User: What surface does this 92-residue minibinder cover on its target, a bacterial DUF4365 domain-containing protein?

Target: MKLERINYKDLNARAQETYNFHKIAAVLADYGYNCIWLSNDWNGADFIAVHVDGVSDIKVQLKGCVSFAKKYRGKNLYIGFYDLDNLYLYPHDLILDQVEQDISDKKWLEKGTYFRTSITKRFRDLLEPYKIANIS

Starting binder: QLNILENRPVRVVKKGNYWLLVDVFETKSESDKTAKVDLLLIQLENSTRAKFIAEKEYTLEIDKTVKINFEGQEYTITVSRENGVLSVDASQ

In silico complex, binder last:
């Protein structure tokens, strides 16, 4: 059997989400987490990562890029996304509190959603502590 | 070192294929004497998949053990603060 690499950008949105789940789950496994995909939509986390120590978990919403939503406030959610060679997993509310005053986007003001497909230097610097190292 | 892993007080209460995840956190609007507790019930389908069943948030007094009826089950929950850090204990 010959294995051929795929081009991520050729995947549809659902396939990209599944792809990102597998990538982040593999990285989190090295940190002792078992990732449990939530099979139904409850407007919160896409999956829960539960540590083998039995005392920690994280609730994660997967995104294709840096994202915020007003509806995620107060839910103790982390946002996970994959940007090139880097996986990021950041606390939604903590990061939003630091940047919300600078968001003037029309969708944010009208619909309470924000995303950027290309992260700026400010976001890259802000999210650096939340970068998950890949295994090598 | 992942920053997201620090000081995350969580308890998982298991009964069969049902898991209750109990998170504790502070909000700006709460007094020093209370904390918010989030109860999230999931039903495992296998080791990597689960269904969301229900979620509810409570405001509980710190250092007071309470009994909470959630989704037809009774849970005993205590929120503690030690050295400024919240933690939660939960059992059925």
């Amino acid at each position: 059997m010959k294995l051929e690499r795929i081009n991520y950008k050729d995947l549809n949105a659902r396939a990209q989400e599944t792809y990102n789940f597998h990538k982040i789950a593999a990285v989190l496994a090295d940190y002792g987490y078992n990732c449990i995909w939530l099979s139904n939509d409850w407007n919160g986390a896409d999956f829960i990562a539960v540590h083998v120590d039995g005392v920690s978990d994280i609730k994660v919403q997967l995104k294709g890029c840096v994202s915020f939503a007003k509806k995620y406030r107060g839910k103790n959610l982390y946002i996970g996304f994959y940007d090139l060679d880097n996986l990021y997993l950041y606390p939604h509310d903590l990061i939003l509190d630091q940047v919300e005053q600078d968001i003037s986007d029309k969708k944010w003001l009208e619909k309470g959603t924000y995303f950027r497909t290309s992260i700026t230097k400010r976001f890259r610097d802000l999210l650096e502590p939340y970068k998950i190292a890949n295994i090598s | 070192q992942l920053n997201i892993l620090e000081n995350r007080p969580v308890r998982v209460v298991k009964k069969g294929n049902y898991w209750l995840l109990v998170d504790v956190f502070e909000t700006k609007s709460e007094s020093d004497k209370t904390a918010k507790v989030d109860l999230l019930l999931i039903q495992l389908e296998n080791s990597t998949r689960a269904k969301f069943i229900a979620e509810k948030e409570y405001t509980l007094e710190i250092d007071k053990t309470v009994k909470i009826n959630f989704e037809g089950q009774e849970y005993t929950i205590t929120v503690s603060r030690e050295n400024g850090v919240l933690s939660v204990d939960a059992s059925q």

Expert: It covers several strands, including target I36, W37, I48 and K59, and the adjoining loop that carries W42. The binder's N-terminal loop extends over a patch around target Y31, Y78 and L89. All structures and outcomes here are computed predictions, not laboratory measurements.

User: In the first round, would binder mutation S47T change predicted binding?

Expert: No, essentially not. Binder S47, in a loop, only grazes target I36. Threonine adds a backbone hydrogen bond to target N34, while binder V10 loses its backbone pairing with target V55, so the changes may cancel. The start remains the running best.

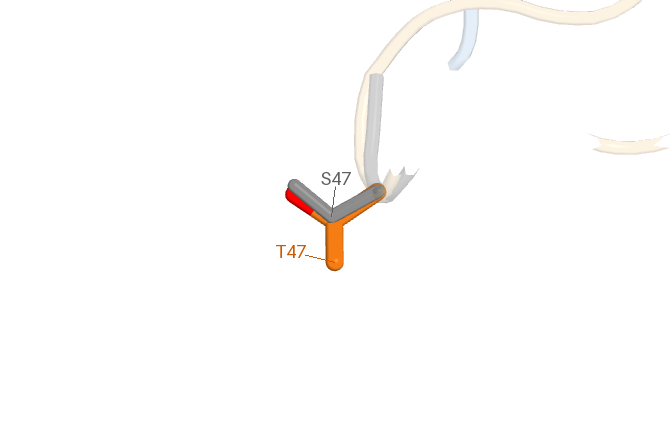
Binder S47T, with the old side chain gray and the new one orange; target residues, blue when shown, are too distant to appear. Here and below, any dashes link polar atoms that lie close in one sampled model; the description keeps to bonds found in a majority of the models.

User: Does R11W reduce the binder's modelled hold on the target?

Expert: No, the predicted hold is about the same. Tryptophan rests against target V55, which arginine only brushed from the binder's first strand. Binder I4, however, loses contact with target Y78 and L89, possibly offsetting that. The mutation is dropped.

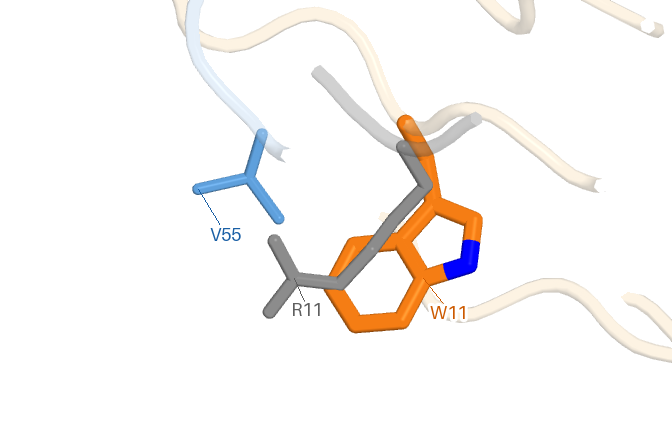
Binder R11W beside target V55.

User: Is the effect of L2Y on predicted affinity positive, negative, or null?

Expert: Roughly null, so leucine stays. Binder L2 lies against target Y31 and I132, whereas tyrosine only skims Y31, and binder I4 also lets go of target Y78 and L89. That these losses cost so little suggests the N-terminal loop is a minor anchor.

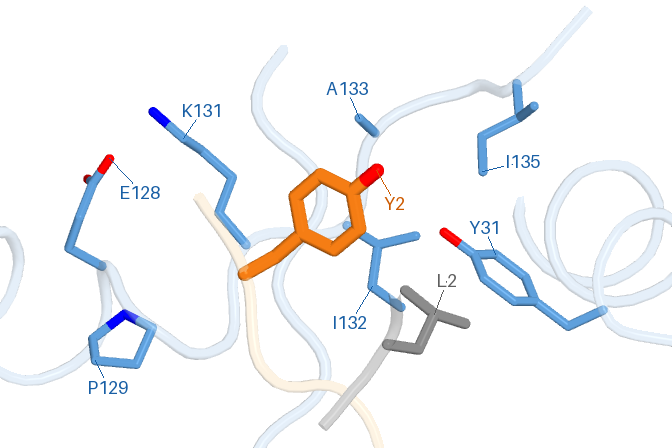
Binder L2Y near target Y31, P129 and I132, with the old binder laid onto the new pose.

User: Would L44W with F52Y bind any differently from the running best?

Expert: Yes, far more weakly in the prediction, and both are dropped. Binder L44, on the third strand, touches target I36. Binder F52, on the fourth, meets target W42 and makes a backbone hydrogen bond to N40. The variant cannot be placed reliably, so its contacts are unknown. The larger side chains may crowd the interface, but neither can be blamed alone.

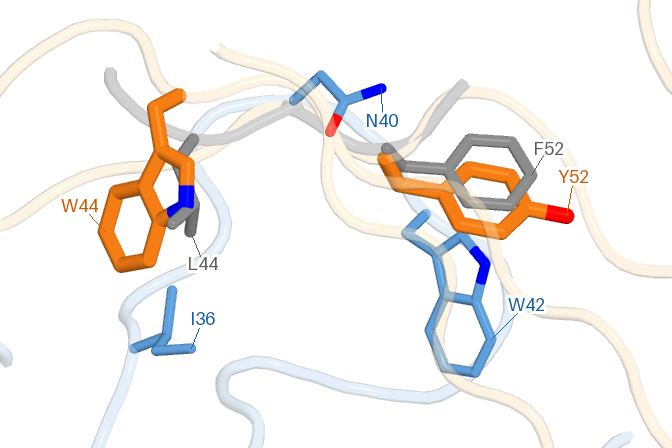
Binder L44W and F52Y with target I36, N40 and W42.

User: Does L40E with E45A loosen the hold?

Expert: Yes, the predicted hold is reduced, so neither third-strand mutation is kept. Binder L40 leans on target W42, while glutamate instead forms a salt bridge with target K59, which loses its bridge to binder D38. Alanine removes binder E45's hydrogen bond to target S39, and binder I42 and L44 lose nonpolar contacts too. Swapping salt bridges probably cannot repay those losses, though the two mutations are not separated.

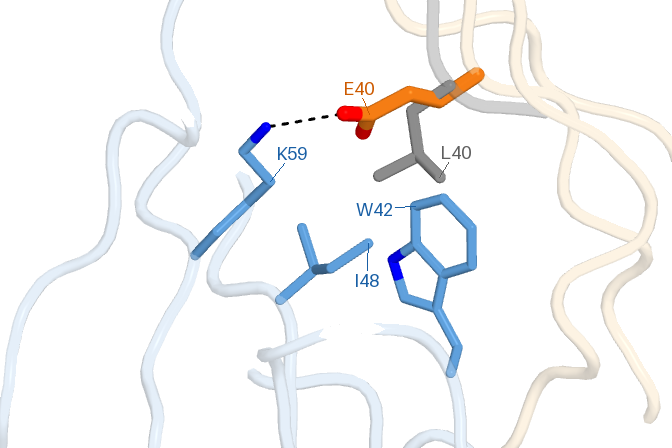
Binder L40E with target W42, I48 and K59.

User: Is I4E positive, negative, or null for affinity?

Expert: Null, as modelled. Binder I4 nestles among target Y78, L89 and Y130, with a backbone hydrogen bond to Y78. Glutamate, less suited to that hydrophobic patch, lies against target P129 instead. Binder L5 takes up contact with target Y78, perhaps compensating. The start is still the running best.

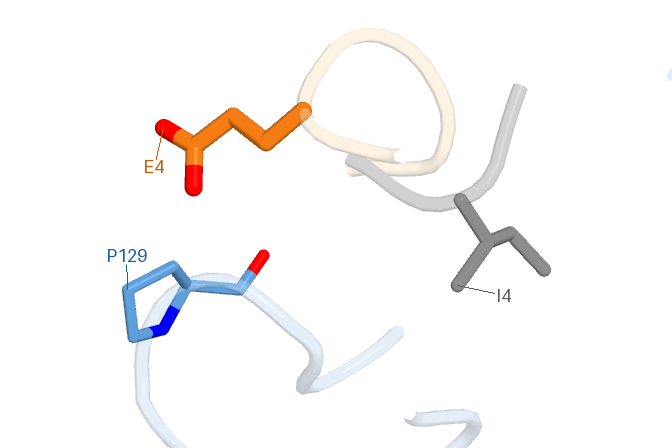
Binder I4E near target P129, with the old binder laid onto the new pose.

User: Would V10L with F25E alter binding?

Expert: Yes, predicted binding is stronger, and the pair enters the running best. Binder V10 contacts target S56 and D57 and pairs its backbone with V55. Leucine pairs with target D57 instead and reaches I58 and K59. Binder position 25, on the second strand, hardly meets target G74 as either residue. The first strand may be better seated, but this round cannot divide the credit.

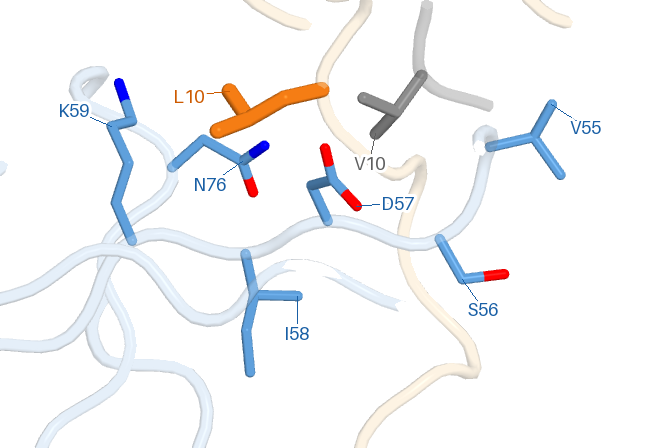
Binder V10L with target V55, S56, D57, I58, K59 and N76.

User: Does E55D weaken the hold?

Expert: No, the computed hold is essentially unaffected. Binder E55, on the fourth strand, now both touches target W42 and hydrogen-bonds to it. The shorter aspartate keeps only the hydrogen bond, which may suffice. E55 stays.

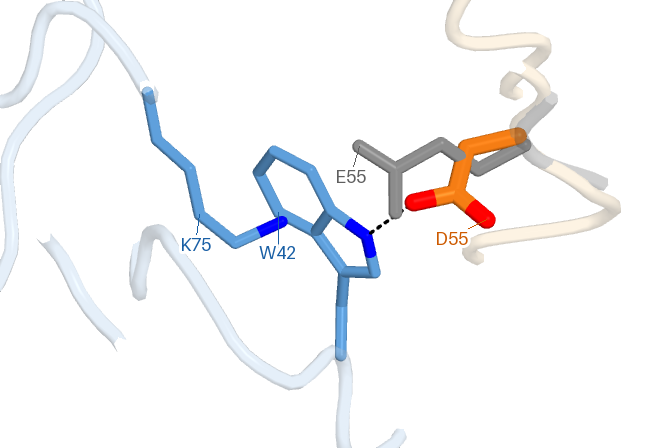
Binder E55D with target W42 and K75.

User: Is the effect of D23N positive, negative, or null?

Expert: Null for predicted affinity, so it is not kept. Binder D23, on the second strand, forms a salt bridge with target K59 and a hydrogen bond with N76. Neutral asparagine hydrogen-bonds to target K59 and the G74 backbone. Binder D38 picks up a bridge to that lysine, which may make the charge at 23 dispensable.

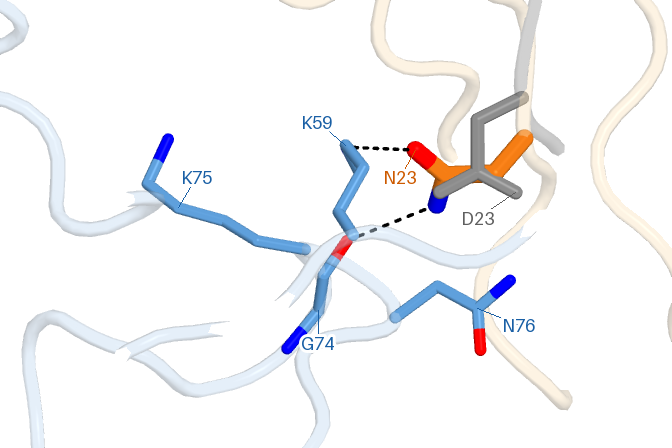
Binder D23N with target K59, G74, K75 and N76.

User: Would F52P leave the binder binding any differently?

Expert: Yes, it is predicted to bind more strongly, and F52P joins the running best. Binder F52 touches target W42 and makes a backbone hydrogen bond to N40; proline gives up both and sits against N40. Elsewhere, binder E6 gains contact with target L94, and binder L10 with target W42. Proline's compact, rigid ring may let the binder settle better around this target loop.

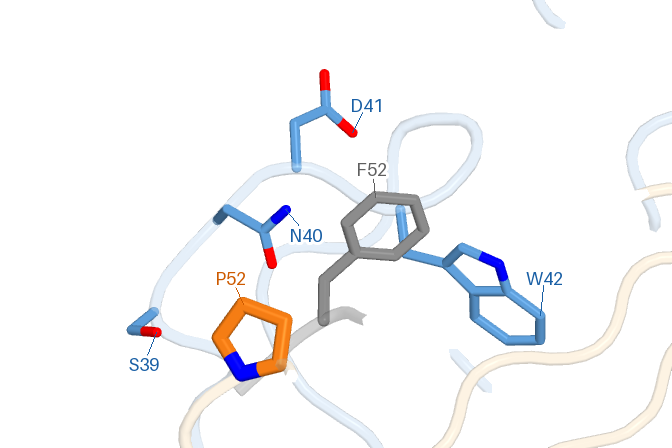
Binder F52P with target S39, N40, D41 and W42.

User: Does N7Y reduce the hold?

Expert: No, the modelled hold hardly changes. Binder N7, in the N-terminal loop, hydrogen-bonds to target N76 and has a backbone hydrogen bond to Y78. Tyrosine lies against both and hydrogen-bonds to target D93, apparently an even exchange. N7 stays.

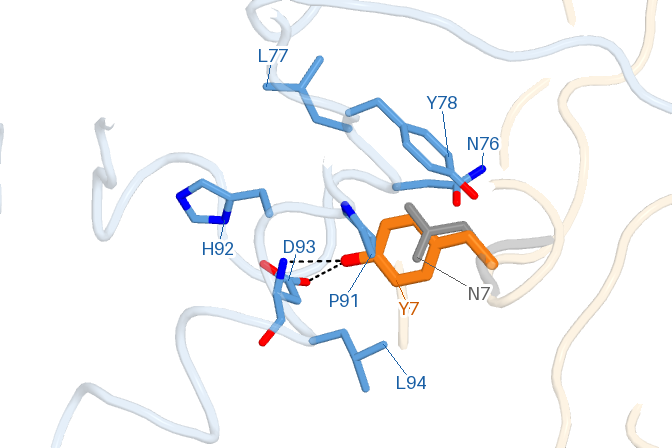
Binder N7Y with target N76, Y78 and D93 among its neighbours.

User: Is I4E with E6L positive, negative, or null?

Expert: Null in the affinity prediction, and neither is kept. Binder position 4 loses its contacts with target Y78 and L89. Binder position 6 leaves target L94 and Y130 and, as leucine, meets I58 and Y78. The loop seems able to trade one hydrophobic contact for another.

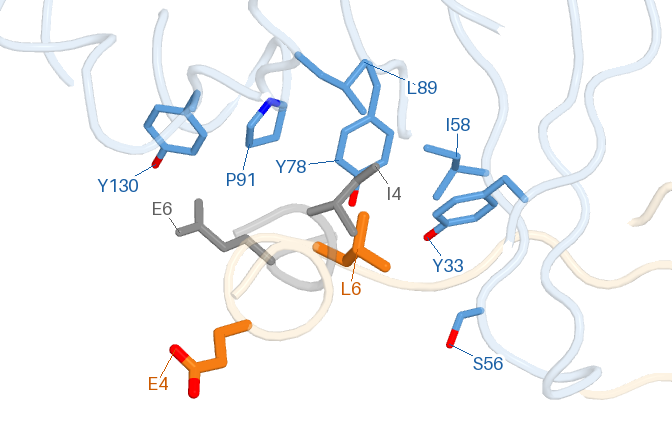
Binder I4E and E6L near target I58, Y78, L89 and Y130.

User: Would the reversal L10V change binding?

Expert: No, predicted binding is much the same, and L10 stays. Valine loses leucine's contact with target I48 but keeps W42, I58, K59 and the backbone pairing with D57. Leucine's extra length therefore looks unnecessary here, which cautions against crediting it alone for the earlier paired gain.

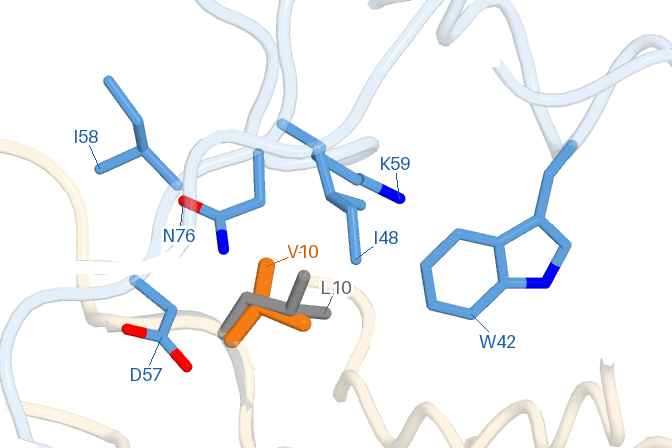
Binder L10V with target W42, I48, D57, I58 and K59.

User: Does I4L loosen the hold?

Expert: No, the expected hold is about equal. Leucine makes no lasting target contact, giving up isoleucine's interactions with target Y78 and L89. This again suggests that binder position 4 contributes little. I4 stays.

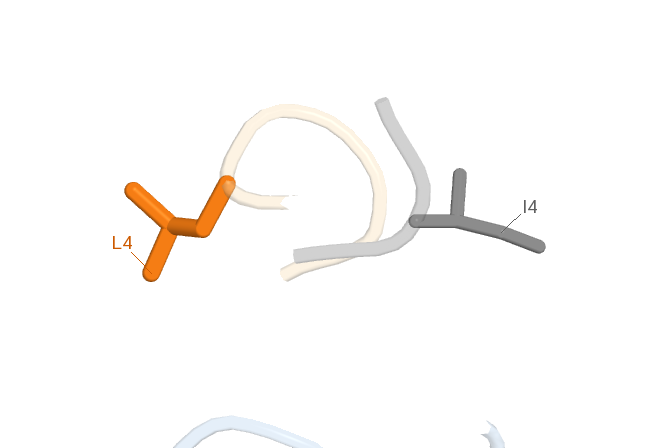
Binder I4L, with the old binder laid onto the new pose and no target residue near enough to draw.

User: Is the effect of V24A with A50L positive, negative, or null?

Expert: Negative for predicted affinity, so both are dropped. Binder A50 pairs the fourth strand's backbone with target W37 and S39. Leucine loses those hydrogen bonds and touches target I36, and the binder shifts. Binder position 24 stays marginal, brushing target G74 before and N76 after. Bulk at 50 plausibly disrupts the pairing, though V24A may contribute.

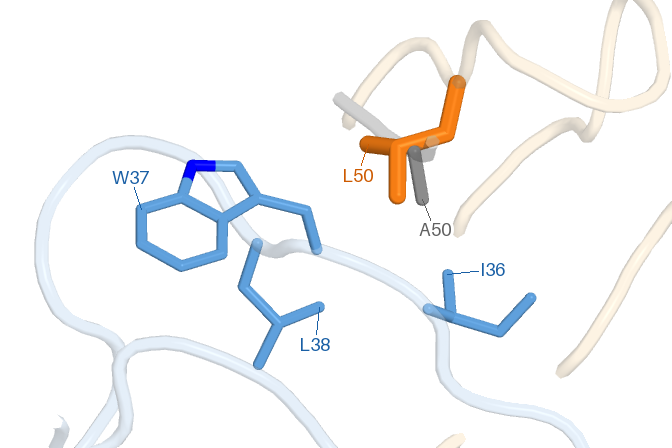
Binder A50L with target I36, W37 and L38.

User: Would D23L bind any differently from the running best?

Expert: Yes, more strongly by prediction, and it is carried forward. Aspartate's salt bridge to target K59 and hydrogen bond to N76 give way to leucine lying against target W42, N43 and K59. Covering the tryptophan ring and the lysine's hydrocarbon stem may be worth more than those polar links. The binder's N-terminal contacts also rearrange.

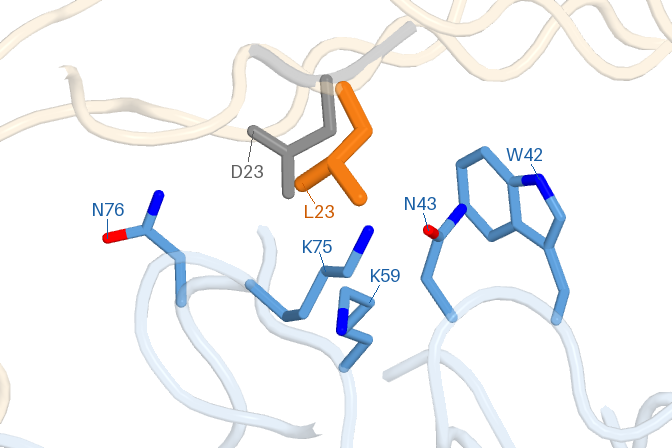
Binder D23L with target W42, N43, K59, K75 and N76.

User: Does L23E reduce the hold?

Expert: No, the predicted hold is about the same, and L23 stays. Like leucine, glutamate lies against target W42 and K59. It also forms a salt bridge with K59 and hydrogen-bonds to target N43 and N76. Engaging both W42 and N43, which aspartate and asparagine do not manage, may matter more than being nonpolar.

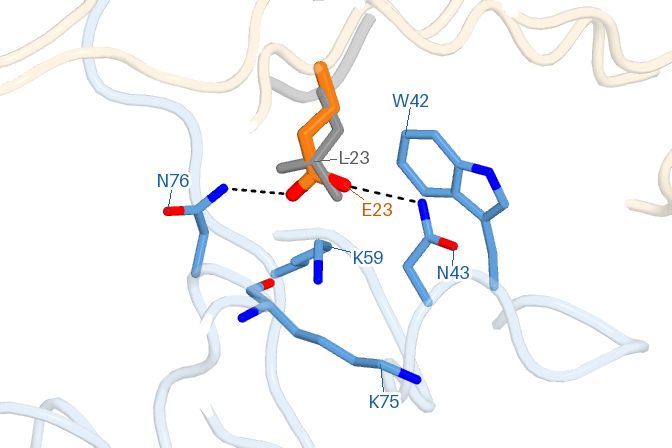
Binder L23E with target W42, N43, K59, K75 and N76.

User: Which design ranks best overall?

Expert: The one carrying V10L, D23L, F25E and F52P. Its predicted binding is far better than the start's, and its interface is modelled with confidence.

Final binder: QLNILENRPLRVVKKGNYWLLVLVEETKSESDKTAKVDLLLIQLENSTRAKPIAEKEYTLEIDKTVKINFEGQEYTITVSRENGVLSVDASQ

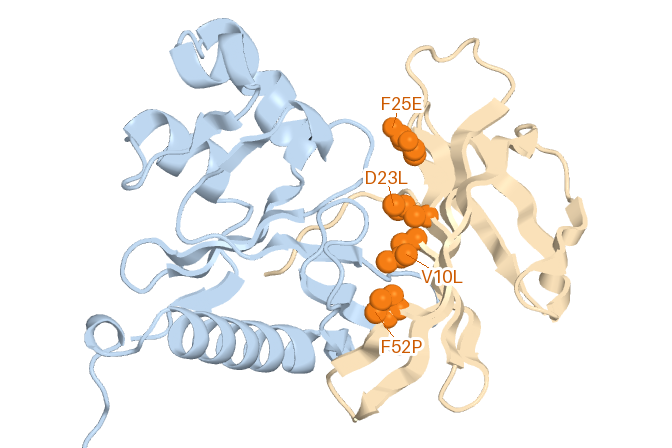
The final complex, with the target pale blue, the binder pale orange and the side chains changed by V10L, D23L, F25E and F52P as orange spheres.

User: What does this target want from a binder?

Expert: The predictions favor close cover around target W42, supplied by binder L10, L21, L23 and L40. Binder position 10 accepts leucine or valine, and 23 accepts leucine or glutamate. Proline is favored over phenylalanine at binder 52, beside target N40. Binder E25 ends up in a salt bridge with target K75, though its own contribution is never isolated.

They also favor keeping binder T48 and a small A50 paired with the backbone of target W37, with binder L44 against target I36. The N-terminal loop tolerates varied side chains, and the mutations tried at binder 11, 47 and 55 make little difference.

The predictions disfavor added bulk at binder 44 and 52 together, a charge at 40 combined with alanine at 45, and leucine at 50 combined with alanine at 24. Each of those warnings applies to the pair, since none of these mutations appears alone.